The target was a DUF6894 domain-containing protein from Methylobacteriaceae.

Target sequence: MARYRFHATNGYACVFDAQGKDIRVPARLVRRADEVAQAVMSSLDDQEDWSQWHVSVHDLSGRRVLVKPFVSG

Starting nanobody, numbered sequentially along the chain: QVQLVESGGGSVQPGGSLRLSCVVSGYDLEKHSHGWFRQVPGKGLEWVSGINWPDSRIYYADSVKGRFTISQDNAKNTVYLQMNSLKPEDTAMYYCAAFQEIAHGLILVFYWGKGTQVTVSS

Modelled complex:
Amino acid sequence: MARYRFHATNGYACVFDAQGKDIRVPARLVRRADEVAQAVMSSLDDQEDWSQWHVSVHDLSGRRVLVKPFVSG
Amino acid sequence: QVQLVESGGGSVQPGGSLRLSCVVSGYDLEKHSHGWFRQVPGKGLEWVSGINWPDSRIYYADSVKGRFTISQDNAKNTVYLQMNSLKPEDTAMYYCAAFQEIAHGLILVFYWGKGTQVTVSS
Repeated sequence: MARYRFHATNGYACVFDAQGKDIRVPARLVRRADEVAQAVMSSLDDQEDWSQWHVSVHDLSGRRVLVKPFVSG
Repeated sequence: QVQLVESGGGSVQPGGSLRLSCVVSGYDLEKHSHGWFRQVPGKGLEWVSGINWPDSRIYYADSVKGRFTISQDNAKNTVYLQMNSLKPEDTAMYYCAAFQEIAHGLILVFYWGKGTQVTVSS
């Protein structure tokens, strides 16, 4: 089990994960990334172009372990 | 025009204290969340502390809890960071930021200051 941070960005705006999340199994990284993307989309203006947004997942050493776009395609 | 201007940085010995100030202009400080980030050269940006609006909840990174205190003075449009018991690892460029908490622990920064340097060394 390790802690990861799930930041979201489109290159201009950035949502920082100030708290992080303890993840026990690798499949949960993808699930949490999707939860973060959904939280961002539901909290911000629904006219935003989400095609440019992605979640960047980092371990505590700062290494990026996953990049997941908000939307497929 | 929006500006966040930090001051109060400098050099201190380990165990010393500094108080950072961030004067905001172009918007009402009391209607927004504010916080501090820091960047050690060659390292990523680290969140340090924040005061959330509208609930006034205060957050600290684990590495600074008990040593740093965030506050604000709405009449002066100023956010403060009191830093006590400073350690060499606190050496960094400190940035004031205006942010919005969009979910627990997820913060969107929409204004940044220019930064003020804090150096802790013998």

All structures and binding effects described here were predicted by computer, not measured in a laboratory.

The first round put threonine in place of Leu108, in the binder's CDR3 loop, and the variant was predicted to associate about as readily as the starting design, which remained the reference. Leucine had packed against the target's Val15, whereas threonine hydrogen-bonded to the backbone of Cys14. The binder's Val109 lost its own backbone bond to Cys14, so gains and losses may have cancelled.

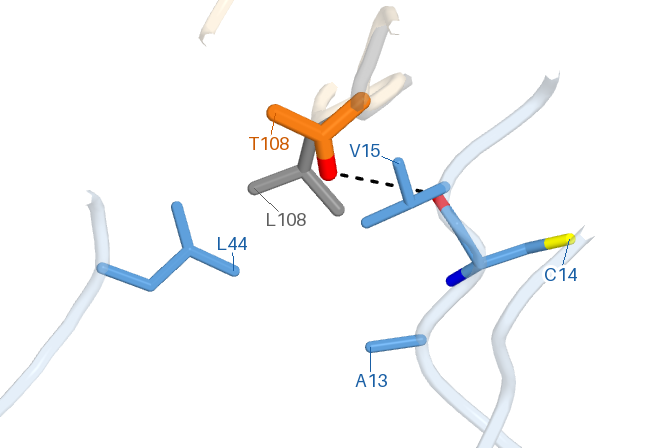
Threonine in place of Leu108 near the target's Cys14 and Val15, with the old side chain gray, the new one orange and target residues blue. The close-ups each come from a single predicted structure, whose polar contacts are dashed; the text follows the consensus of the predictions, so the two can differ.

Leucine in place of Ile102, also in CDR3, showed reduced predicted binding and was dropped. Isoleucine had rested against Val15 on a target strand and Val40 and Ser43 on a helix, while its backbone hydrogen-bonded to Ser43. The variant could not be placed reliably on the target, leaving the cause unclear.

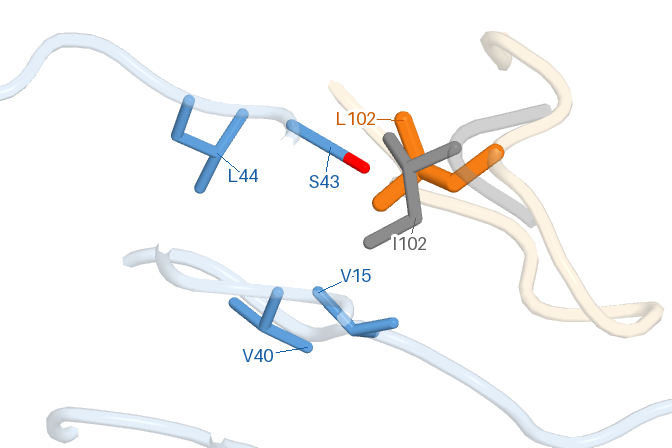
Leucine in place of Ile102, with the target's Val15, Val40, Ser43 and Leu44.

With serine in place of His104 in CDR3, computed binding held about steady, and the reference stood. Both residues hydrogen-bonded to Gln19 in a target loop, suggesting that a small hydroxyl could stand in for the histidine ring.

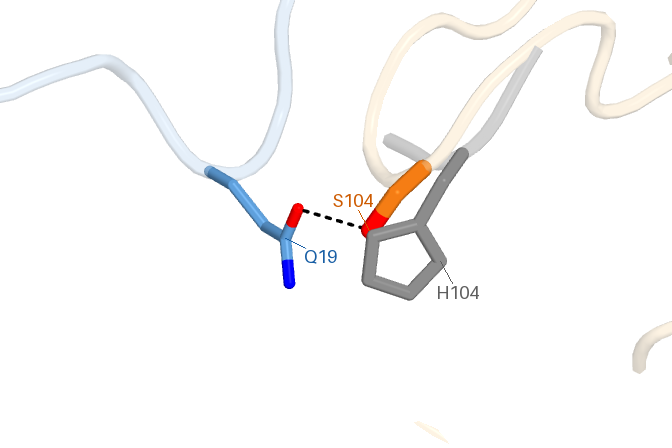
Serine in place of His104, beside the target's Gln19.

The variant with valine in place of Ile102 was expected to keep roughly the affinity of the reference and was not adopted. The shorter side chain gave up the target's Val15 and Val40, and the binder's Val109 lost its bond to Cys14. Packing and backbone bonding to the target's Ser43 survived, which was apparently enough.

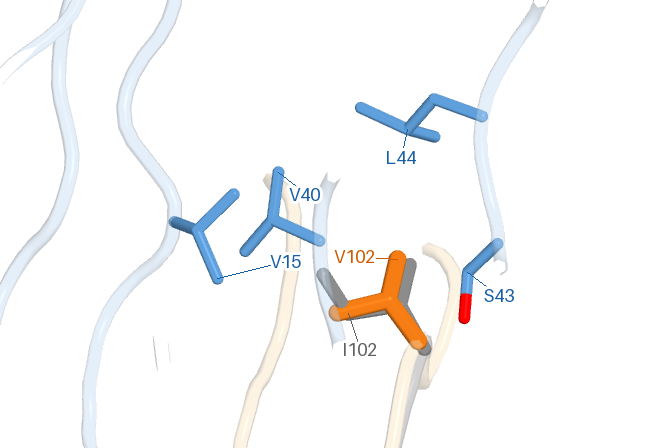
Valine in place of Ile102, with the target's Val15, Val40 and Ser43.

Under tryptophan in place of Leu106, another CDR3 residue, the modelled interaction was disfavoured, and the change was discarded. Leucine had lain against the target's Asp17 and Val36, between strand and helix. No dependable arrangement emerged for tryptophan, whose double ring may have been too large for that space.

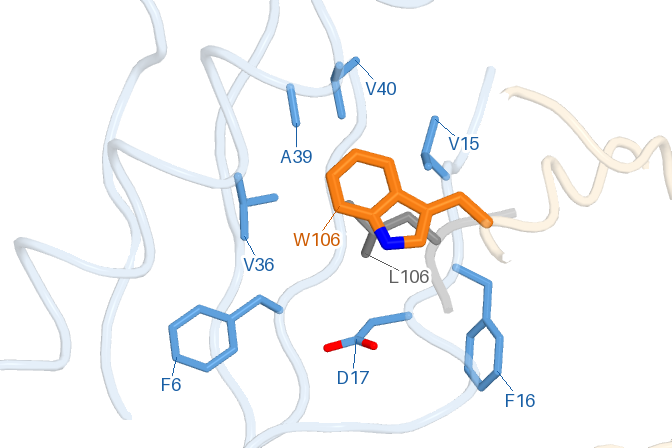
Tryptophan in place of Leu106, among target residues including Val15, Asp17 and Val36.

When the binder acquired isoleucine in place of Leu106, the predicted complex was far less stable, so leucine stayed. The contacts with the target's Asp17 and Val36 gave way to an uncertain binding geometry. Isoleucine matches leucine in size but branches right beside the backbone, so shape was the likelier problem.

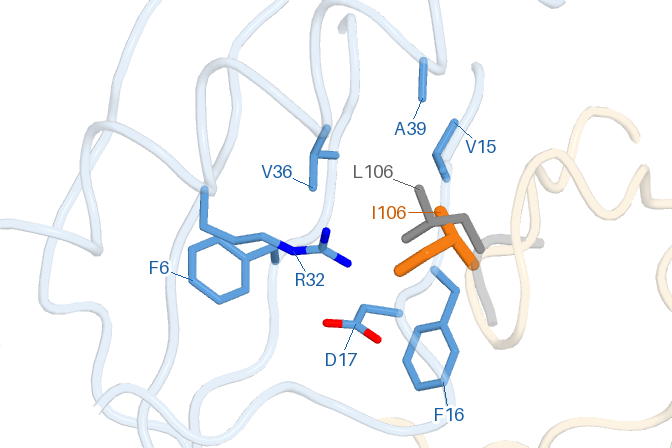
Isoleucine in place of Leu106, among target residues including Asp17, Arg32 and Val36.

The variant with aspartate in place of Ile107 in CDR3 was predicted to associate far less readily and was rejected. Isoleucine had paired backbone to backbone with Phe16 on the target's strand, but the variant had no trustworthy placement. Aspartate is a poor strand former, and its charge would plausibly be costly in these nonpolar surroundings.

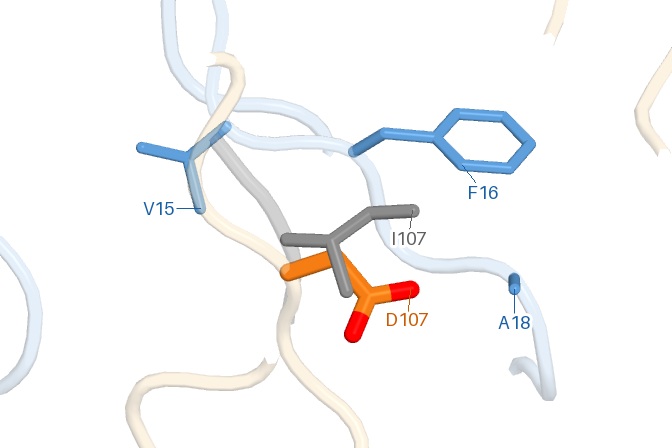
Aspartate in place of Ile107, near the target's Val15, Phe16 and Ala18.

Phenylalanine in place of Leu106 showed essentially unchanged predicted binding, leaving the reference as it was. The ring kept leucine's contacts with the target's Asp17 and Val36 and also reached Val15. Together with the tryptophan and isoleucine results, this suggested room for a moderately large hydrophobic group that branched away from the backbone.

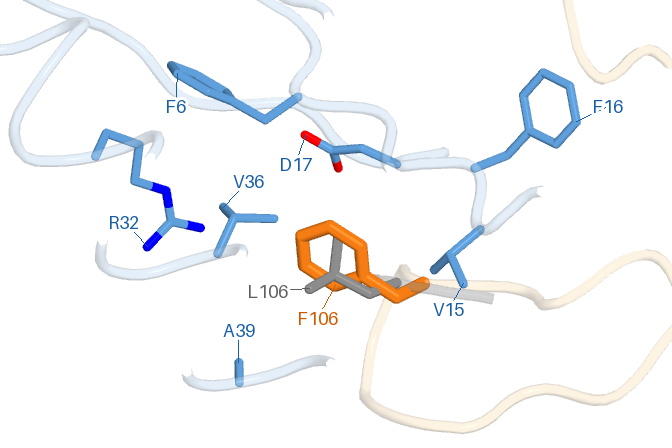
Phenylalanine in place of Leu106, with target residues including Val15, Asp17 and Val36.

With leucine in place of Ile107, computed binding improved greatly, and this variant became the reference. Leucine preserved the backbone bond to the target's Phe16 and added packing against Ala18, although the binder's Val109 and Trp112 stopped packing on Phe16. Moving the branch outward probably let the side chain fit better against Ala18 while staying nonpolar, unlike aspartate.

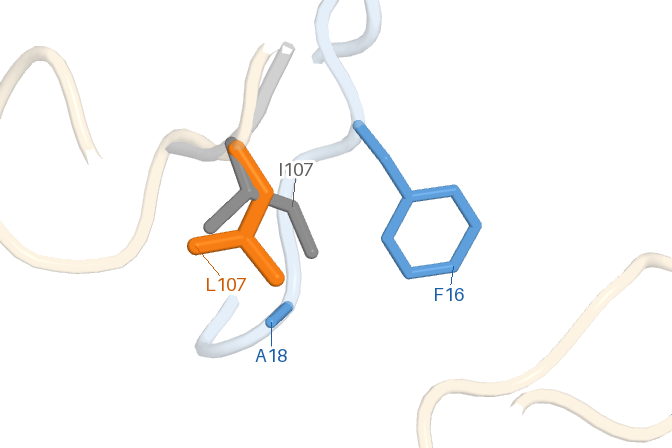
Leucine in place of Ile107, with the target's Phe16 and Ala18.

The variant with isoleucine in place of Phe99 in CDR3 was expected to gain affinity and became the next reference, carrying Leu107 with it. Neither residue at position 99 touched the target consistently, so the contacts did not explain the gain. An effect on how the loop was supported was one possibility.

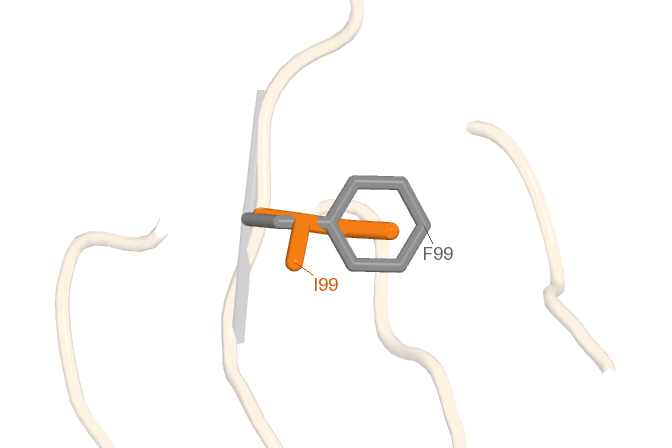
Isoleucine in place of Phe99, with no target residue close enough to be drawn.

Under methionine in place of Ile102, the modelled interaction was strongly disfavoured, and isoleucine was retained. Methionine still packed on the target's Val15 and Val40 and reached Leu44, but lost both the packing and the backbone bond at Ser43. The binder's Leu106 gained contact with Val15, while His104 lost its bond to Gln19. The longer, unbranched side chain seemed to have displaced the loop.

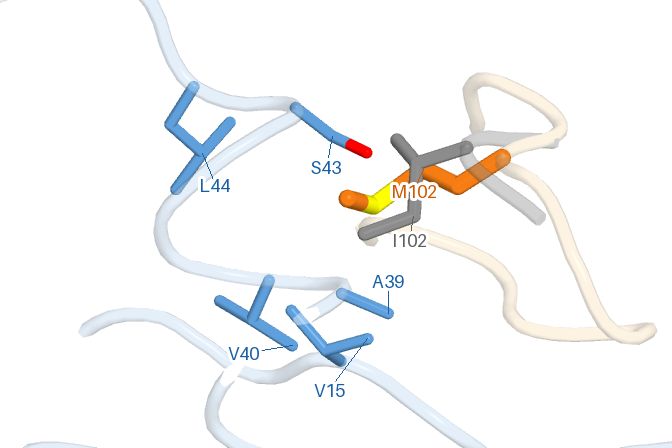
Methionine in place of Ile102, with the target's Val15, Val40, Ser43 and Leu44.

When the binder again acquired leucine in place of Ile102, now alongside Ile99 and Leu107, the predicted complex was about as stable as before, and the reference stood. Leucine kept all of isoleucine's contacts, including the backbone bond to the target's Ser43, and added Leu44. Its earlier setback therefore appeared to depend on the rest of the loop.

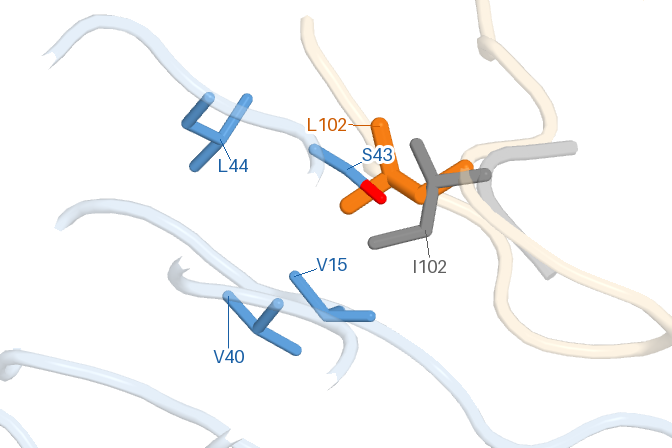
Leucine in place of Ile102, near the target's Val15, Val40, Ser43 and Leu44.

The variant with glutamate in place of His104 was predicted to associate about as readily as the reference and was not kept. Histidine had both packed against and hydrogen-bonded to the target's Gln19, whereas glutamate only packed there. That hydrogen bond thus looked dispensable.

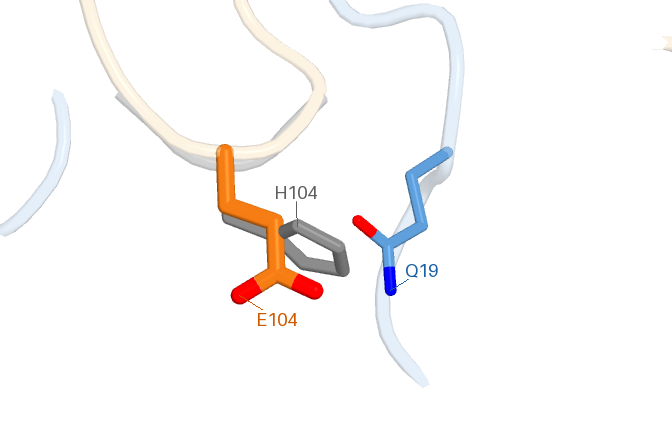
Glutamate in place of His104, beside the target's Gln19.

Alanine in place of Ile102 showed sharply reduced predicted binding and was set aside. Its methyl group only grazed the target's Val15 and Ser43, and both the Val40 contact and the backbone bond to Ser43 disappeared. It was probably too small to seat the loop against the helix.

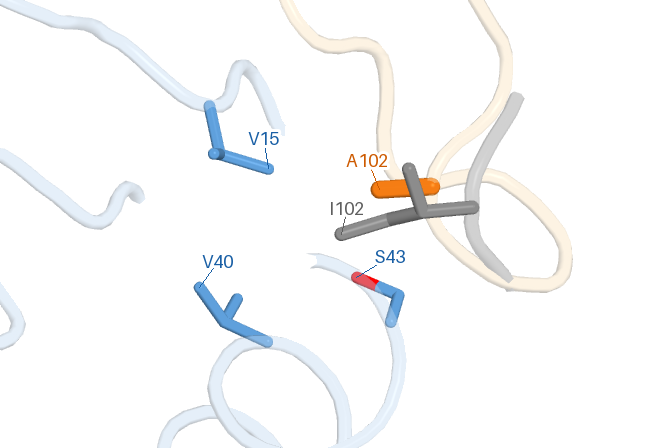
Alanine in place of Ile102, with the target's Val15, Val40 and Ser43.

With valine in place of Ile102, this time in the updated reference, computed binding again held about steady, and isoleucine stayed. Valine once more lost the target's Val15 and Val40 but kept the packing and backbone bond at Ser43. That anchor, missing with methionine and alanine, seemed to matter more than the breadth of hydrophobic contact.

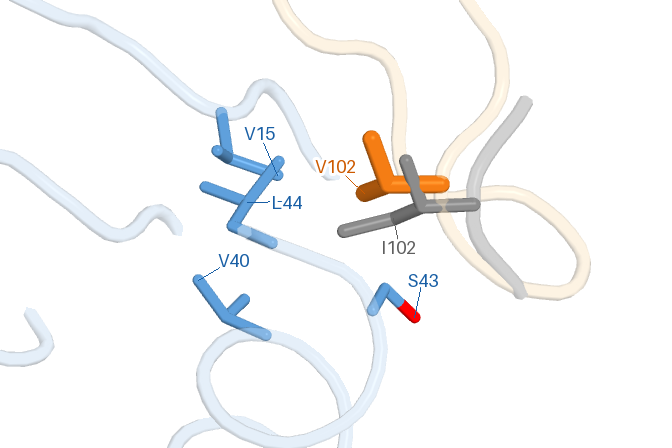
Valine in place of Ile102, near the target's Val15, Val40, Ser43 and Leu44.

The variant with glycine in place of His104 was expected to lose much affinity and was discarded. Histidine's packing and hydrogen bond with the target's Gln19 dwindled to a faint touch. Since serine and glutamate had been tolerated, the penalty may have come from having no side chain at all, which would make the backbone more flexible beside the binder's Gly105.

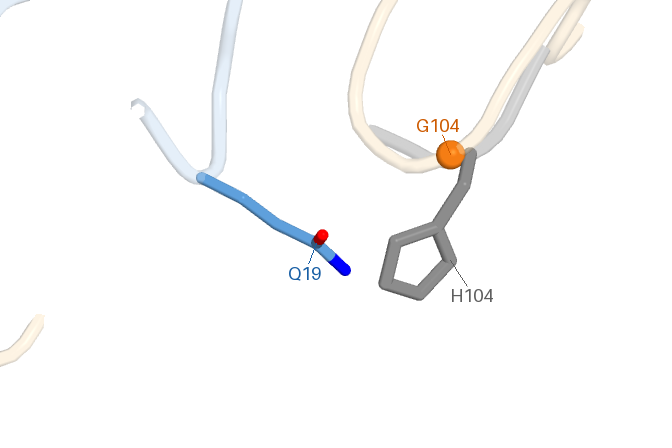
Glycine in place of His104, beside the target's Gln19.

Under aspartate in place of Ser33, in the binder's CDR1, the modelled interaction was favoured, and the variant became the reference. Neither serine nor aspartate made lasting contact with the target. Elsewhere, the binder's framework residue Gly44 gained a backbone-to-backbone hydrogen bond with the target's Ser61. A shift in the binder's seating may have helped, but the contacts did not show how aspartate would cause it.

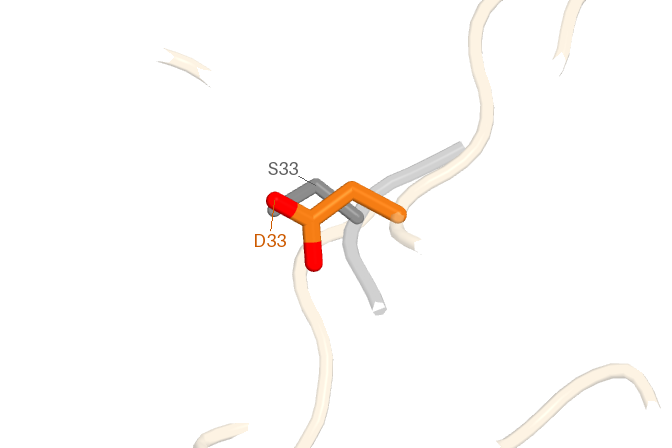
Aspartate in place of Ser33, with no target residue near enough to be shown.

When this reference acquired glutamate in place of His104, the predicted complex was about as stable as before, and histidine was kept. The hydrogen bond to the target's Gln19 gave way to only marginal contact. Glycine had been similarly detached yet had fared far worse, which pointed to loop flexibility as its likelier drawback.

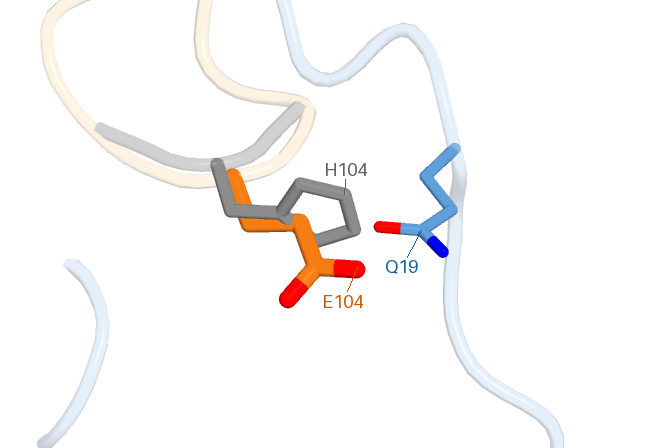
Glutamate in place of His104 in the Asp33 design, near the target's Gln19.

The variant with threonine in place of Ile102 was predicted to associate far less readily and was rejected. Isoleucine had by now packed on the target's Val15, Val40, Ser43 and Leu44, with its backbone bonded to Ser43, whereas threonine merely brushed Val15 and Ser43. Threonine resembles the tolerated valine in shape, so its polar hydroxyl was probably ill suited to this hydrophobic patch.

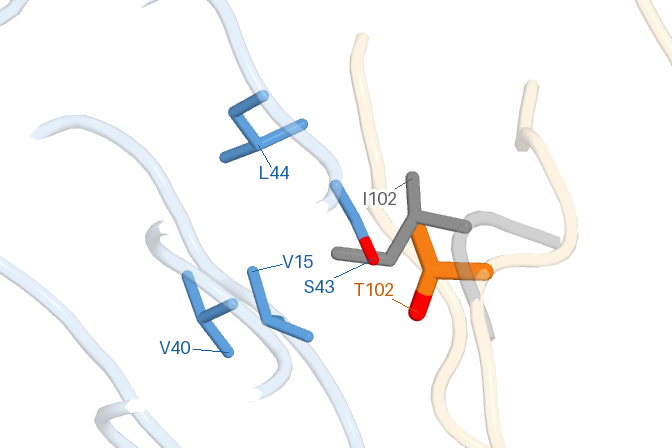
Threonine in place of Ile102, with the target's Val15, Val40, Ser43 and Leu44.

The best design overall combined aspartate in place of Ser33, isoleucine in place of Phe99 and leucine in place of Ile107. It was predicted to bind far better than the starting nanobody, with a confidently modelled interface.

Final sequence: QVQLVESGGGSVQPGGSLRLSCVVSGYDLEKHDHGWFRQVPGKGLEWVSGINWPDSRIYYADSVKGRFTISQDNAKNTVYLQMNSLKPEDTAMYYCAAIQEIAHGLLLVFYWGKGTQVTVSS

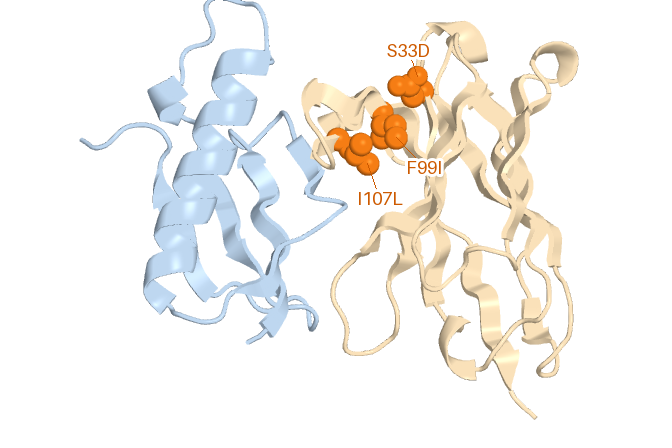
The whole final complex, with the target pale blue, the binder pale orange and the side chains that differ from the start as orange spheres.

The predictions favoured a binder that laid CDR3 along the target's strand, with the backbones of Gly105, Leu107 and Val109 bonded to the target's Ala18, Phe16 and Cys14, respectively. The binder's framework completed the interface: Phe37 and Leu45 packed on the target's Phe16, Trp47 on Ala18, and Gly44 bonded to the backbone of Leu60 and Ser61.

Among the binder's side chains, the models preferred leucine at 107, reaching the target's Ala18, and leucine or phenylalanine at 106, against Asp17 and Val36. Position 102 called for a branched, nonpolar residue that preserved the backbone bond to the target's Ser43: isoleucine, valine or, in the later loop, leucine. Position 104 accepted histidine, serine or glutamate, and 108 leucine or threonine. Isoleucine at 99 and aspartate at 33 helped without steady target contact. The predictions argued against aspartate at 107, isoleucine or tryptophan at 106, glycine at 104, and alanine, threonine or methionine at 102.